User: The target is an XRE family transcriptional regulator from Cyanophyceae.

Target sequence: MFLTATRMDMKELREKAGLSAEEAAFKLGVAHSTIRNWESGKTEPSLGVTKISELLRLYQCTFEQLEEAVRETRTKIH

Starting antibody Fv, numbered sequentially along each chain: VH: QVQLVQSGAEVVKPGASVKVSCKASGYTFTNYNIHWVRQAPGQGLEWIGSIFPPLAYANYAQKFQGRATLTVDTSISTAYMELSRLRSDDTAVYYCTRSDLWVGYYMDVWGKGTTVTVSS VL: DIVMTQTPLSLSVTPGQPASISCKSSQSLGEGYTYTFLSWYLQKPGQSPQSLIYKVSNRASGVPDRFSGSGSGTDFTLKISRVEAEDVGVYYCGQFRNLPFTFGSGTKVEIK

In silico complex, binder last:
Amino acid sequence: MFLTATRMDMKELREKAGLSAEEAAFKLGVAHSTIRNWESGKTEPSLGVTKISELLRLYQCTFEQLEEAVRETRTKIH
Amino acid sequence: QVQLVQSGAEVVKPGASVKVSCKASGYTFTNYNIHWVRQAPGQGLEWIGSIFPPLAYANYAQKFQGRATLTVDTSISTAYMELSRLRSDDTAVYYCTRSDLWVGYYMDVWGKGTTVTVSS
Amino acid sequence: DIVMTQTPLSLSVTPGQPASISCKSSQSLGEGYTYTFLSWYLQKPGQSPQSLIYKVSNRASGVPDRFSGSGSGTDFTLKISRVEAEDVGVYYCGQFRNLPFTFGSGTKVEIK
Repeated sequence: MFLTATRMDMKELREKAGLSAEEAAFKLGVAHSTIRNWESGKTEPSLGVTKISELLRLYQCTFEQLEEAVRETRTKIH
Repeated sequence: QVQLVQSGAEVVKPGASVKVSCKASGYTFTNYNIHWVRQAPGQGLEWIGSIFPPLAYANYAQKFQGRATLTVDTSISTAYMELSRLRSDDTAVYYCTRSDLWVGYYMDVWGKGTTVTVSS
Repeated sequence: DIVMTQTPLSLSVTPGQPASISCKSSQSLGEGYTYTFLSWYLQKPGQSPQSLIYKVSNRASGVPDRFSGSGSGTDFTLKISRVEAEDVGVYYCGQFRNLPFTFGSGTKVEIK
């Protein structure tokens, strides 16, 4: 149960919501490269509280799931 | 056994609203999305929208934006779809179905459907 | 919106013979994504849809191995190696790559 939840990385989290990187960037009001940097592990989301709320709604995830996805992305890269 | 049990058939007039329920059992309700899919008589499948139960975040197909409202009551493991300003071409069977949030992401369990008939 | 086109629209099969159903998407389902979110469903007469295949080629729980899926990009195929009487119904492909999620128009499979 927890193992299933911890295997999703940032890219998979976006994909399960049915969003391309371009769509996510447009809807969040961030650069296309920002999404790709999150998904490559170069950066993590560092947005204001209201923008994080928009991200959670858009990706249909909890904050805990987003945090786990950030960690999983960095684990897969290293 | 995993089940999605839907409310009974509805006959409504044009312009009215309908609210269909979908009660889940046999699994942890908050681990899966709920989708609503409809099928007009003799037609294929049309996705209406989905809802993420933990925080009640919903997405809708553009066609239903503003007319469909998806909600959940996690205390009774139940999802709801309300469709307003009904027209005759909304006559259909309405299904709830769940999707895996992680690896499989497909509609693995379906309700039996709720027939909604819009007649003048 | 991604348009899903199925062929044939209907198929009449002698029991024990193979069947093949094509599903084509209006844009690549796999390009730029980790997985290709293409699924197959069967709706038997008078029933709700049931899952057969997910992510192109993975059988859902309880689905017999006579069902197989293949394909990539825009072209996908469902094969039934030996059709049985219980396989009668309408088969749908569905894509879950992009909102709105969309389905093919269906392929009706009948027994001759």

Expert: Every structure and binding outcome here is an in silico prediction, not a measurement.

User: Take H:S50N, with H: and L: marking the antibody's heavy and light chains and target residues unprefixed. The serine, in CDR-H2, only grazes Q60. What happens?

Expert: The edit is predicted to improve binding greatly. H:N50 hydrogen-bonds to Q60, probably because its amide reaches farther than serine's hydroxyl. This mutant becomes the parent sequence.

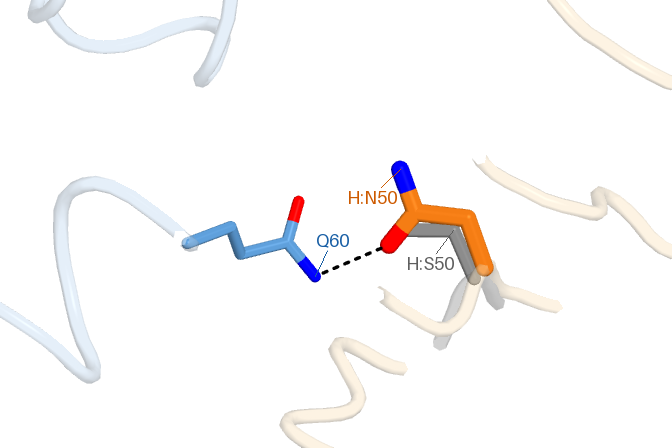
H:S50N beside Q60, with the old side chain gray, the new one orange and target residues blue. In every panel, a dashed line is a polar contact in that particular model; some don't hold up in repeat predictions, and the text doesn't count them.

User: What about H:I51L+H:L55V+L:G32A+L:Y35F? In CDR-H2, H:I51 brushes Q60 and H:L55 rests on T62. In CDR-L1, the L:G32 backbone hydrogen-bonds to K11, while L:Y35 packs against E12 and hydrogen-bonds to it.

Expert: This mutant is far less likely to bind, by the model, and has no reliable pose. Phenylalanine lacks the hydroxyl for E12 and valine shortens the reach toward T62, but no single edit can be blamed.

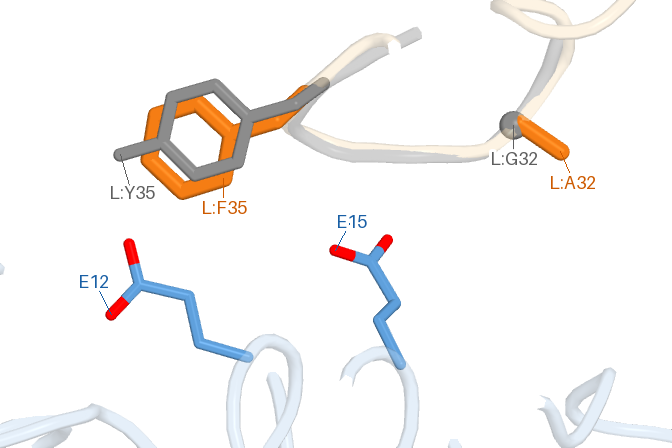
L:Y35F and L:G32A with target residues E12 and E15.

User: And H:Y57F? This CDR-H2 tyrosine lies against L56, R57 and Q60, with a backbone hydrogen bond to Q60.

Expert: Predicted binding is essentially unchanged, so the parent sequence stays. Phenylalanine keeps those contacts, suggesting the hydroxyl is dispensable, although H:N59 loses its hydrogen bond to Q60.

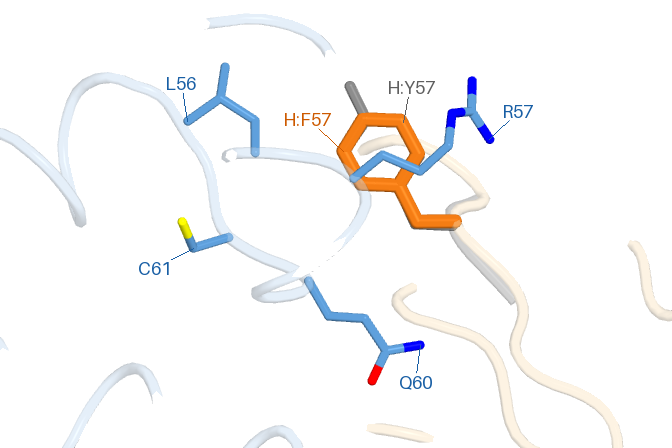
H:Y57F with L56, R57, Q60 and C61.

User: Suppose it comes in a group, H:N31D+H:Y57F+H:Y106K+L:Y33M. H:N31 in CDR-H1 and H:Y106 in CDR-H3 have no steady target contact. L:Y33 packs against E15 and S20 and hydrogen-bonds to the backbone of L19 and S20.

Expert: Together they are predicted to improve binding, and all four enter the parent sequence. H:D31 stays clear of the target, H:K106 skims K16, and L:M33 keeps only the E15 packing. H:F57 holds its contacts, and H:N59 again loses its bond. These contacts don't explain the gain.

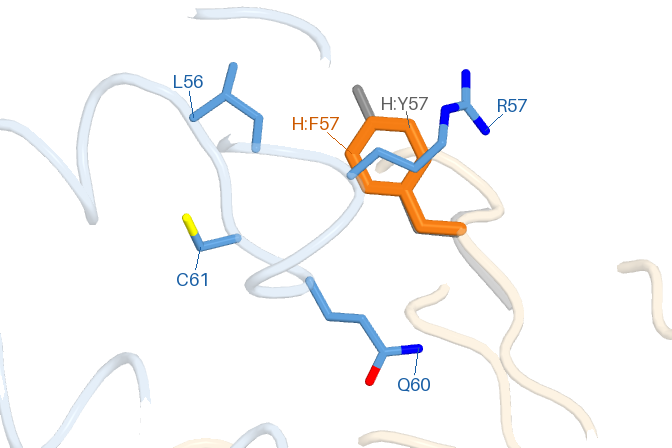
H:Y57F, one edit of the group, with L56, R57, Q60 and C61.

User: How does L:F101Y fare? That CDR-L3 ring sits on G18.

Expert: The model sees about the same likelihood of binding, and the edit isn't kept. Tyrosine covers G18 too, and its hydroxyl apparently adds little.

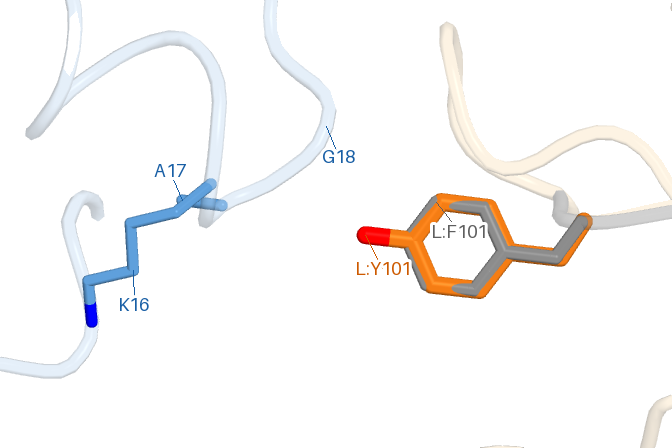
L:F101Y near K16, A17 and G18.

User: H:L101, in CDR-H3, makes only glancing contact with M8, K16 and Q65. What does H:L101T do?

Expert: It is predicted to impair binding severely, leaving no dependable pose. Such light contacts hardly account for that. Leucine may support the loop's shape in a way a smaller, polar residue cannot.

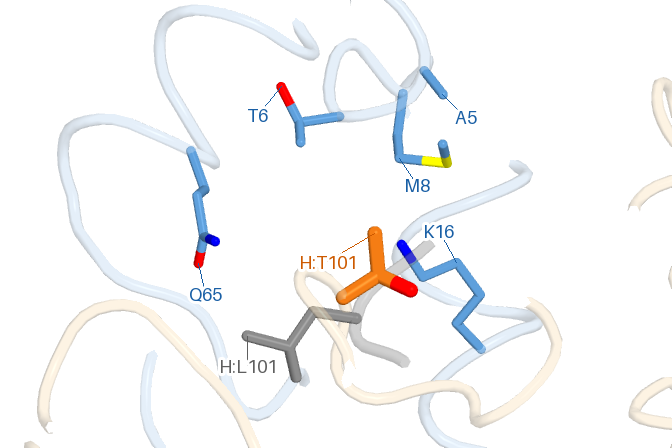
H:L101T with A5, T6, M8, K16 and Q65.

User: Consider H:N59G+H:L101S+L:R97K+L:L99M. H:N59 now just brushes Q60, and H:L101 has those same light contacts. In CDR-L3, L:R97 grazes G18 and L19, while L:L99 packs on G18 and shares a backbone-to-backbone hydrogen bond with it.

Expert: By the model, binding becomes much less likely, and no pose is convincing. Another small polar residue at H:101 is a plausible cause, though the other edits may contribute.

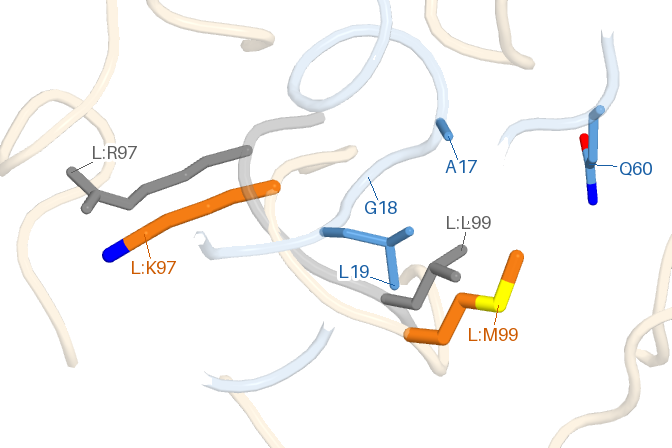
L:L99M and L:R97K with A17, G18, L19 and Q60.

User: What about H:Y105R, at a CDR-H3 position with no steady target contact in the parent sequence?

Expert: It makes no real difference to predicted binding and is left out. Arginine finds no lasting partner either, which probably explains the tolerance.

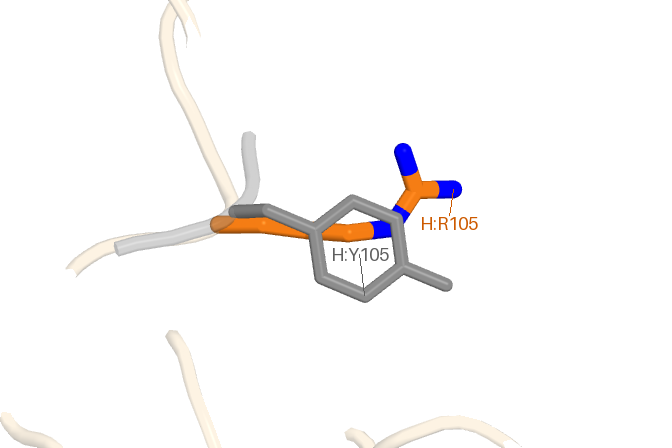
H:Y105R, with no target residue close enough to be drawn.

User: And reverting with H:F57Y? The phenylalanine packs against L56, R57 and Q60, its backbone bonded to Q60.

Expert: Predicted binding holds level, so H:F57 stays. Tyrosine makes the same contacts. Either ring seems to serve, so the earlier group's gain probably came from among its other three edits.

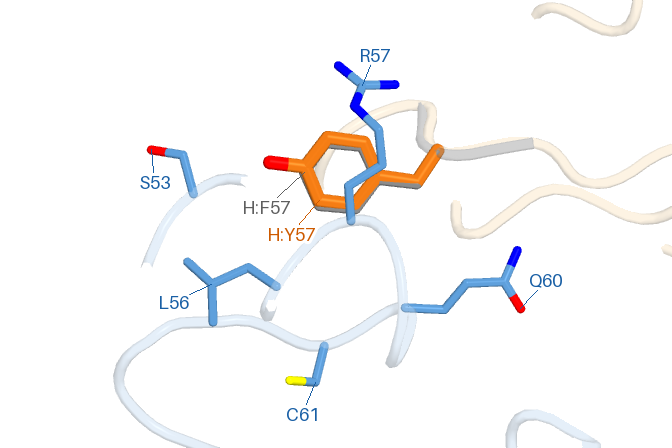
H:F57Y with S53, L56, R57, Q60 and C61.

User: Take H:V103P+L:Y35N+L:N98R+L:F101L. H:V103 packs against M8, L:Y35 packs and hydrogen-bonds with E12, L:N98 skims G18 and S20, and L:F101 covers G18.

Expert: This set is predicted to impair binding heavily. L:R98 forms a salt bridge with E23, but H:P103 and L:L101 lose steady contact, and L:N35 merely brushes E15. The lost packing likely outweighs the new charge pair, though the edits can't be separated.

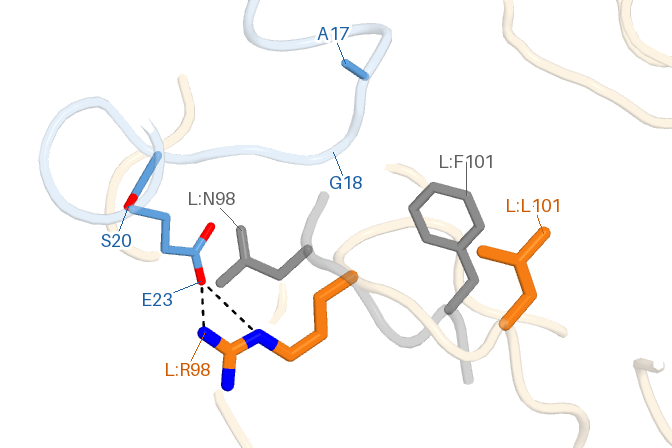
L:N98R and L:F101L with A17, G18, S20 and E23.

User: How about H:W102S+H:V103I+L:R97M+L:L99N? The CDR-H3 tryptophan lies across T6, R7 and M8, and H:V103 meets M8. L:R97 grazes G18 and L19, and L:L99 has its packing and backbone bond at G18.

Expert: The model makes this mutant far less likely to bind. H:I103 packs on M8 and E12, and L:M97 keeps the light contacts. But H:S102 only skims K16, and L:N99 loses the bond, just brushing G18 and E23. Losing the large ring, the G18 anchor or both could be responsible.

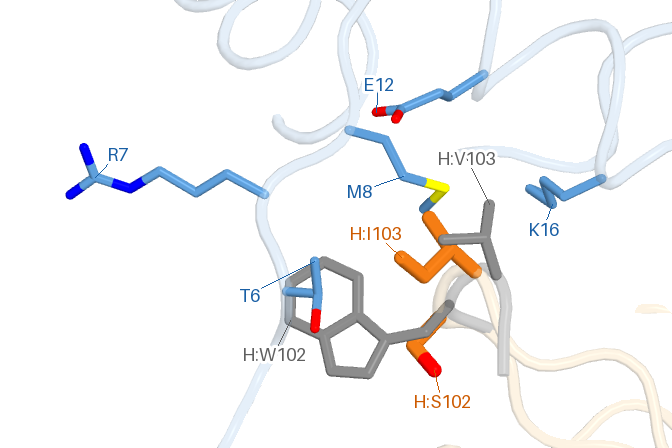
H:W102S and H:V103I with T6, R7, M8, E12 and K16.

User: What of H:L55I, where leucine rests on T62?

Expert: It is predicted to impair binding. Isoleucine packs against R57 and Q60 instead, H:P54 takes over T62, and H:F57 loses its packing on L56 and Q60. H:Y105 gains packing and a hydrogen bond at K16. Branching nearer the backbone may shift how CDR-H2 sits.

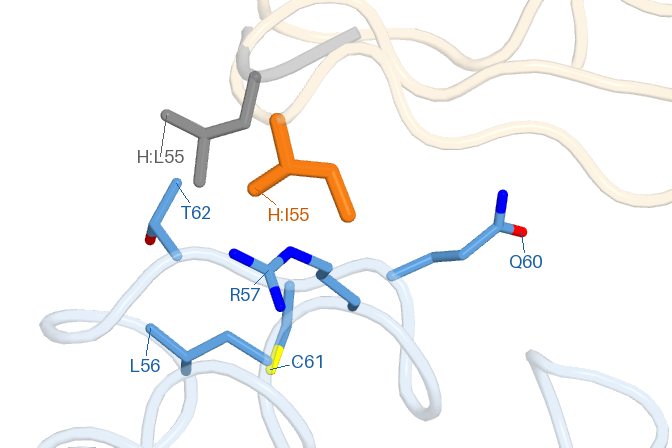
H:L55I with L56, R57, Q60, C61 and T62.

User: And H:N59H? This CDR-H2 asparagine makes only slight contact with Q60.

Expert: The mutant is more likely to bind, by the model, and becomes the parent sequence. Histidine hydrogen-bonds to the L58 backbone and packs against L58 and Q60. Its polar ring seems to supply both a bonding group and a flat packing surface.

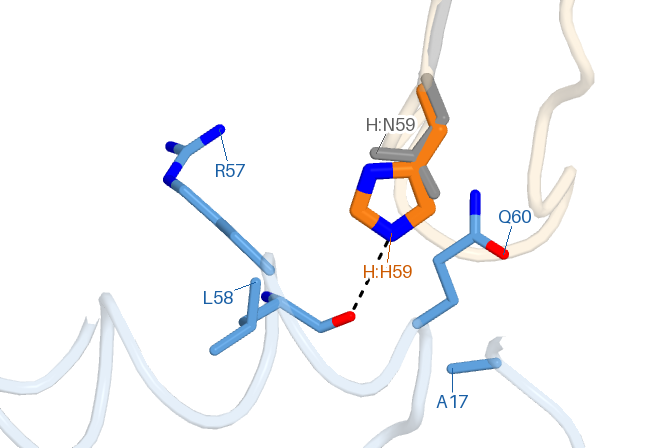
H:N59H with A17, R57, L58 and Q60.

User: Next door, H:A58 grazes Q60. What does H:A58T do?

Expert: Predicted binding is about the same, and alanine stays. Threonine also just grazes Q60, so this side chain seems peripheral. Elsewhere, L:Y35 recovers packing and a hydrogen bond with E12, which the parent sequence now lacks.

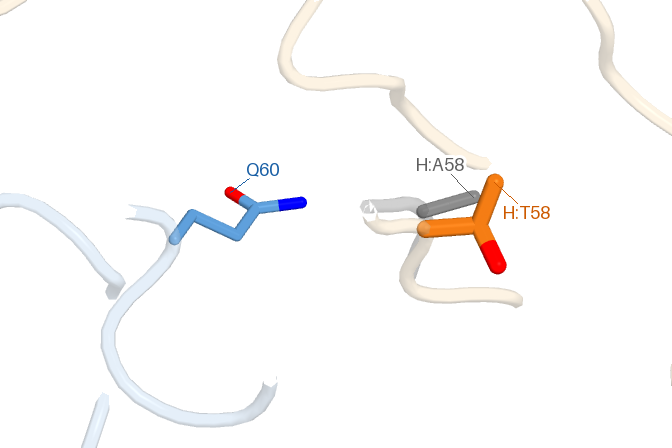
H:A58T beside Q60.

User: How does H:W102F compare? The tryptophan now lies on A5, T6 and R7.

Expert: It leaves predicted binding much as it was and isn't carried forward. Phenylalanine packs on A5, T6 and M8, and L:Y35 again engages E12. A smaller aromatic ring appears sufficient here.

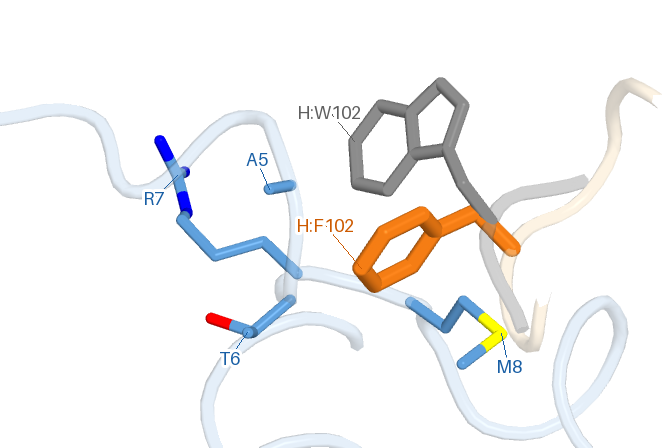
H:W102F with A5, T6, R7 and M8.

User: Consider H:D31Y+H:Y32D+H:P54Y+L:G32N. H:D31 brushes M1, H:Y32 packs against F2, H:P54 skims T62, and the L:G32 backbone bonds to K11.

Expert: These are predicted to impair binding sharply. Both new tyrosines pack on T62, while H:D32 and L:N32 have no steady contact. H:L55 moves from T62 to L56 and R57, H:F57 loses its packing on L56 and Q60, and H:N33 gains a bond to Q60. Crowding at T62 may displace CDR-H2, though the lost F2 and K11 contacts could matter too.

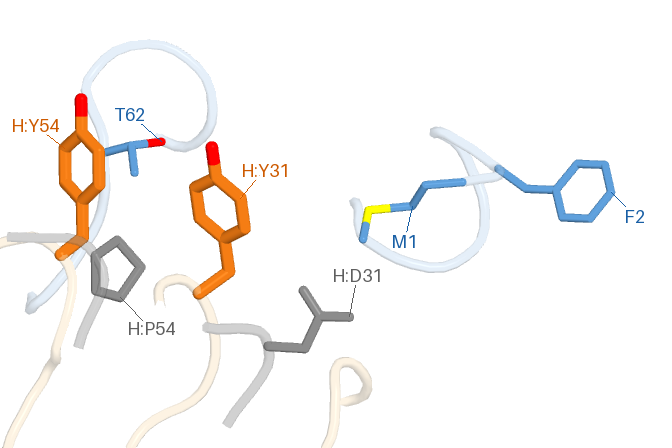
H:D31Y and H:P54Y with M1, F2 and T62.

User: What about L:L99F? The leucine packs on G18, and their backbones hydrogen-bond.

Expert: By the model, this mutant is much less likely to bind. The bond survives, but the ring packs against A17 and L19 instead, while L:Y35 gains a bond to E12 and L:F37 packs on E15. The contacts don't readily explain the drop; perhaps the rigid ring fits around G18 less well.

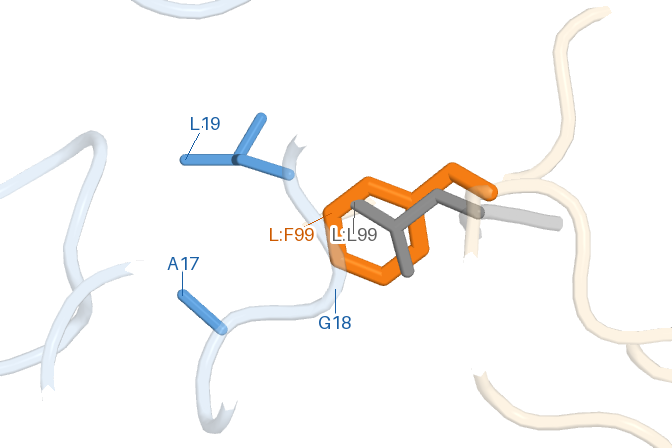
L:L99F with A17, G18 and L19.

User: Which design is best overall, and what does this target want?

Expert: The best carries H:N31D+H:S50N+H:Y57F+H:N59H+H:Y106K+L:Y33M. It has a confidently modelled interface and is predicted to bind far better than the start.

Its sequence: VH: QVQLVQSGAEVVKPGASVKVSCKASGYTFTDYNIHWVRQAPGQGLEWIGNIFPPLAFAHYAQKFQGRATLTVDTSISTAYMELSRLRSDDTAVYYCTRSDLWVGYKMDVWGKGTTVTVSS VL: DIVMTQTPLSLSVTPGQPASISCKSSQSLGEGMTYTFLSWYLQKPGQSPQSLIYKVSNRASGVPDRFSGSGSGTDFTLKISRVEAEDVGVYYCGQFRNLPFTFGSGTKVEIK

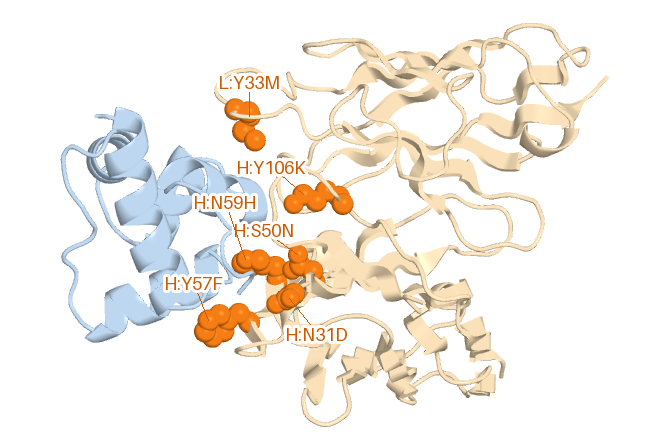
The final complex, target pale blue and binder pale orange, with side chains that differ from the start as orange spheres.

The predictions favor a close fit of CDR-H2 along L56 to T62, centered on Q60. That means asparagine at H:50 to hydrogen-bond with Q60, histidine at H:59 to reach the L58 backbone, either phenylalanine or tyrosine at H:57, and leucine at H:55 on T62. H:F52 also packs here, though its importance is untested.

Near the target's N-terminus, tryptophan and phenylalanine serve equally at H:102, and H:Y32 covers F2. On the light chain, L:G32, L:M33 and L:T34 hold the helix bearing K11, E12 and E15, while G18 is met by leucine at L:99 and an aromatic ring at L:101.

The predictions argue against isoleucine at H:55, phenylalanine at L:99 and a small polar residue at H:101, however lightly that position touches the target. They also discourage changing several contact residues at once, since new contacts often fail to make up for those displaced.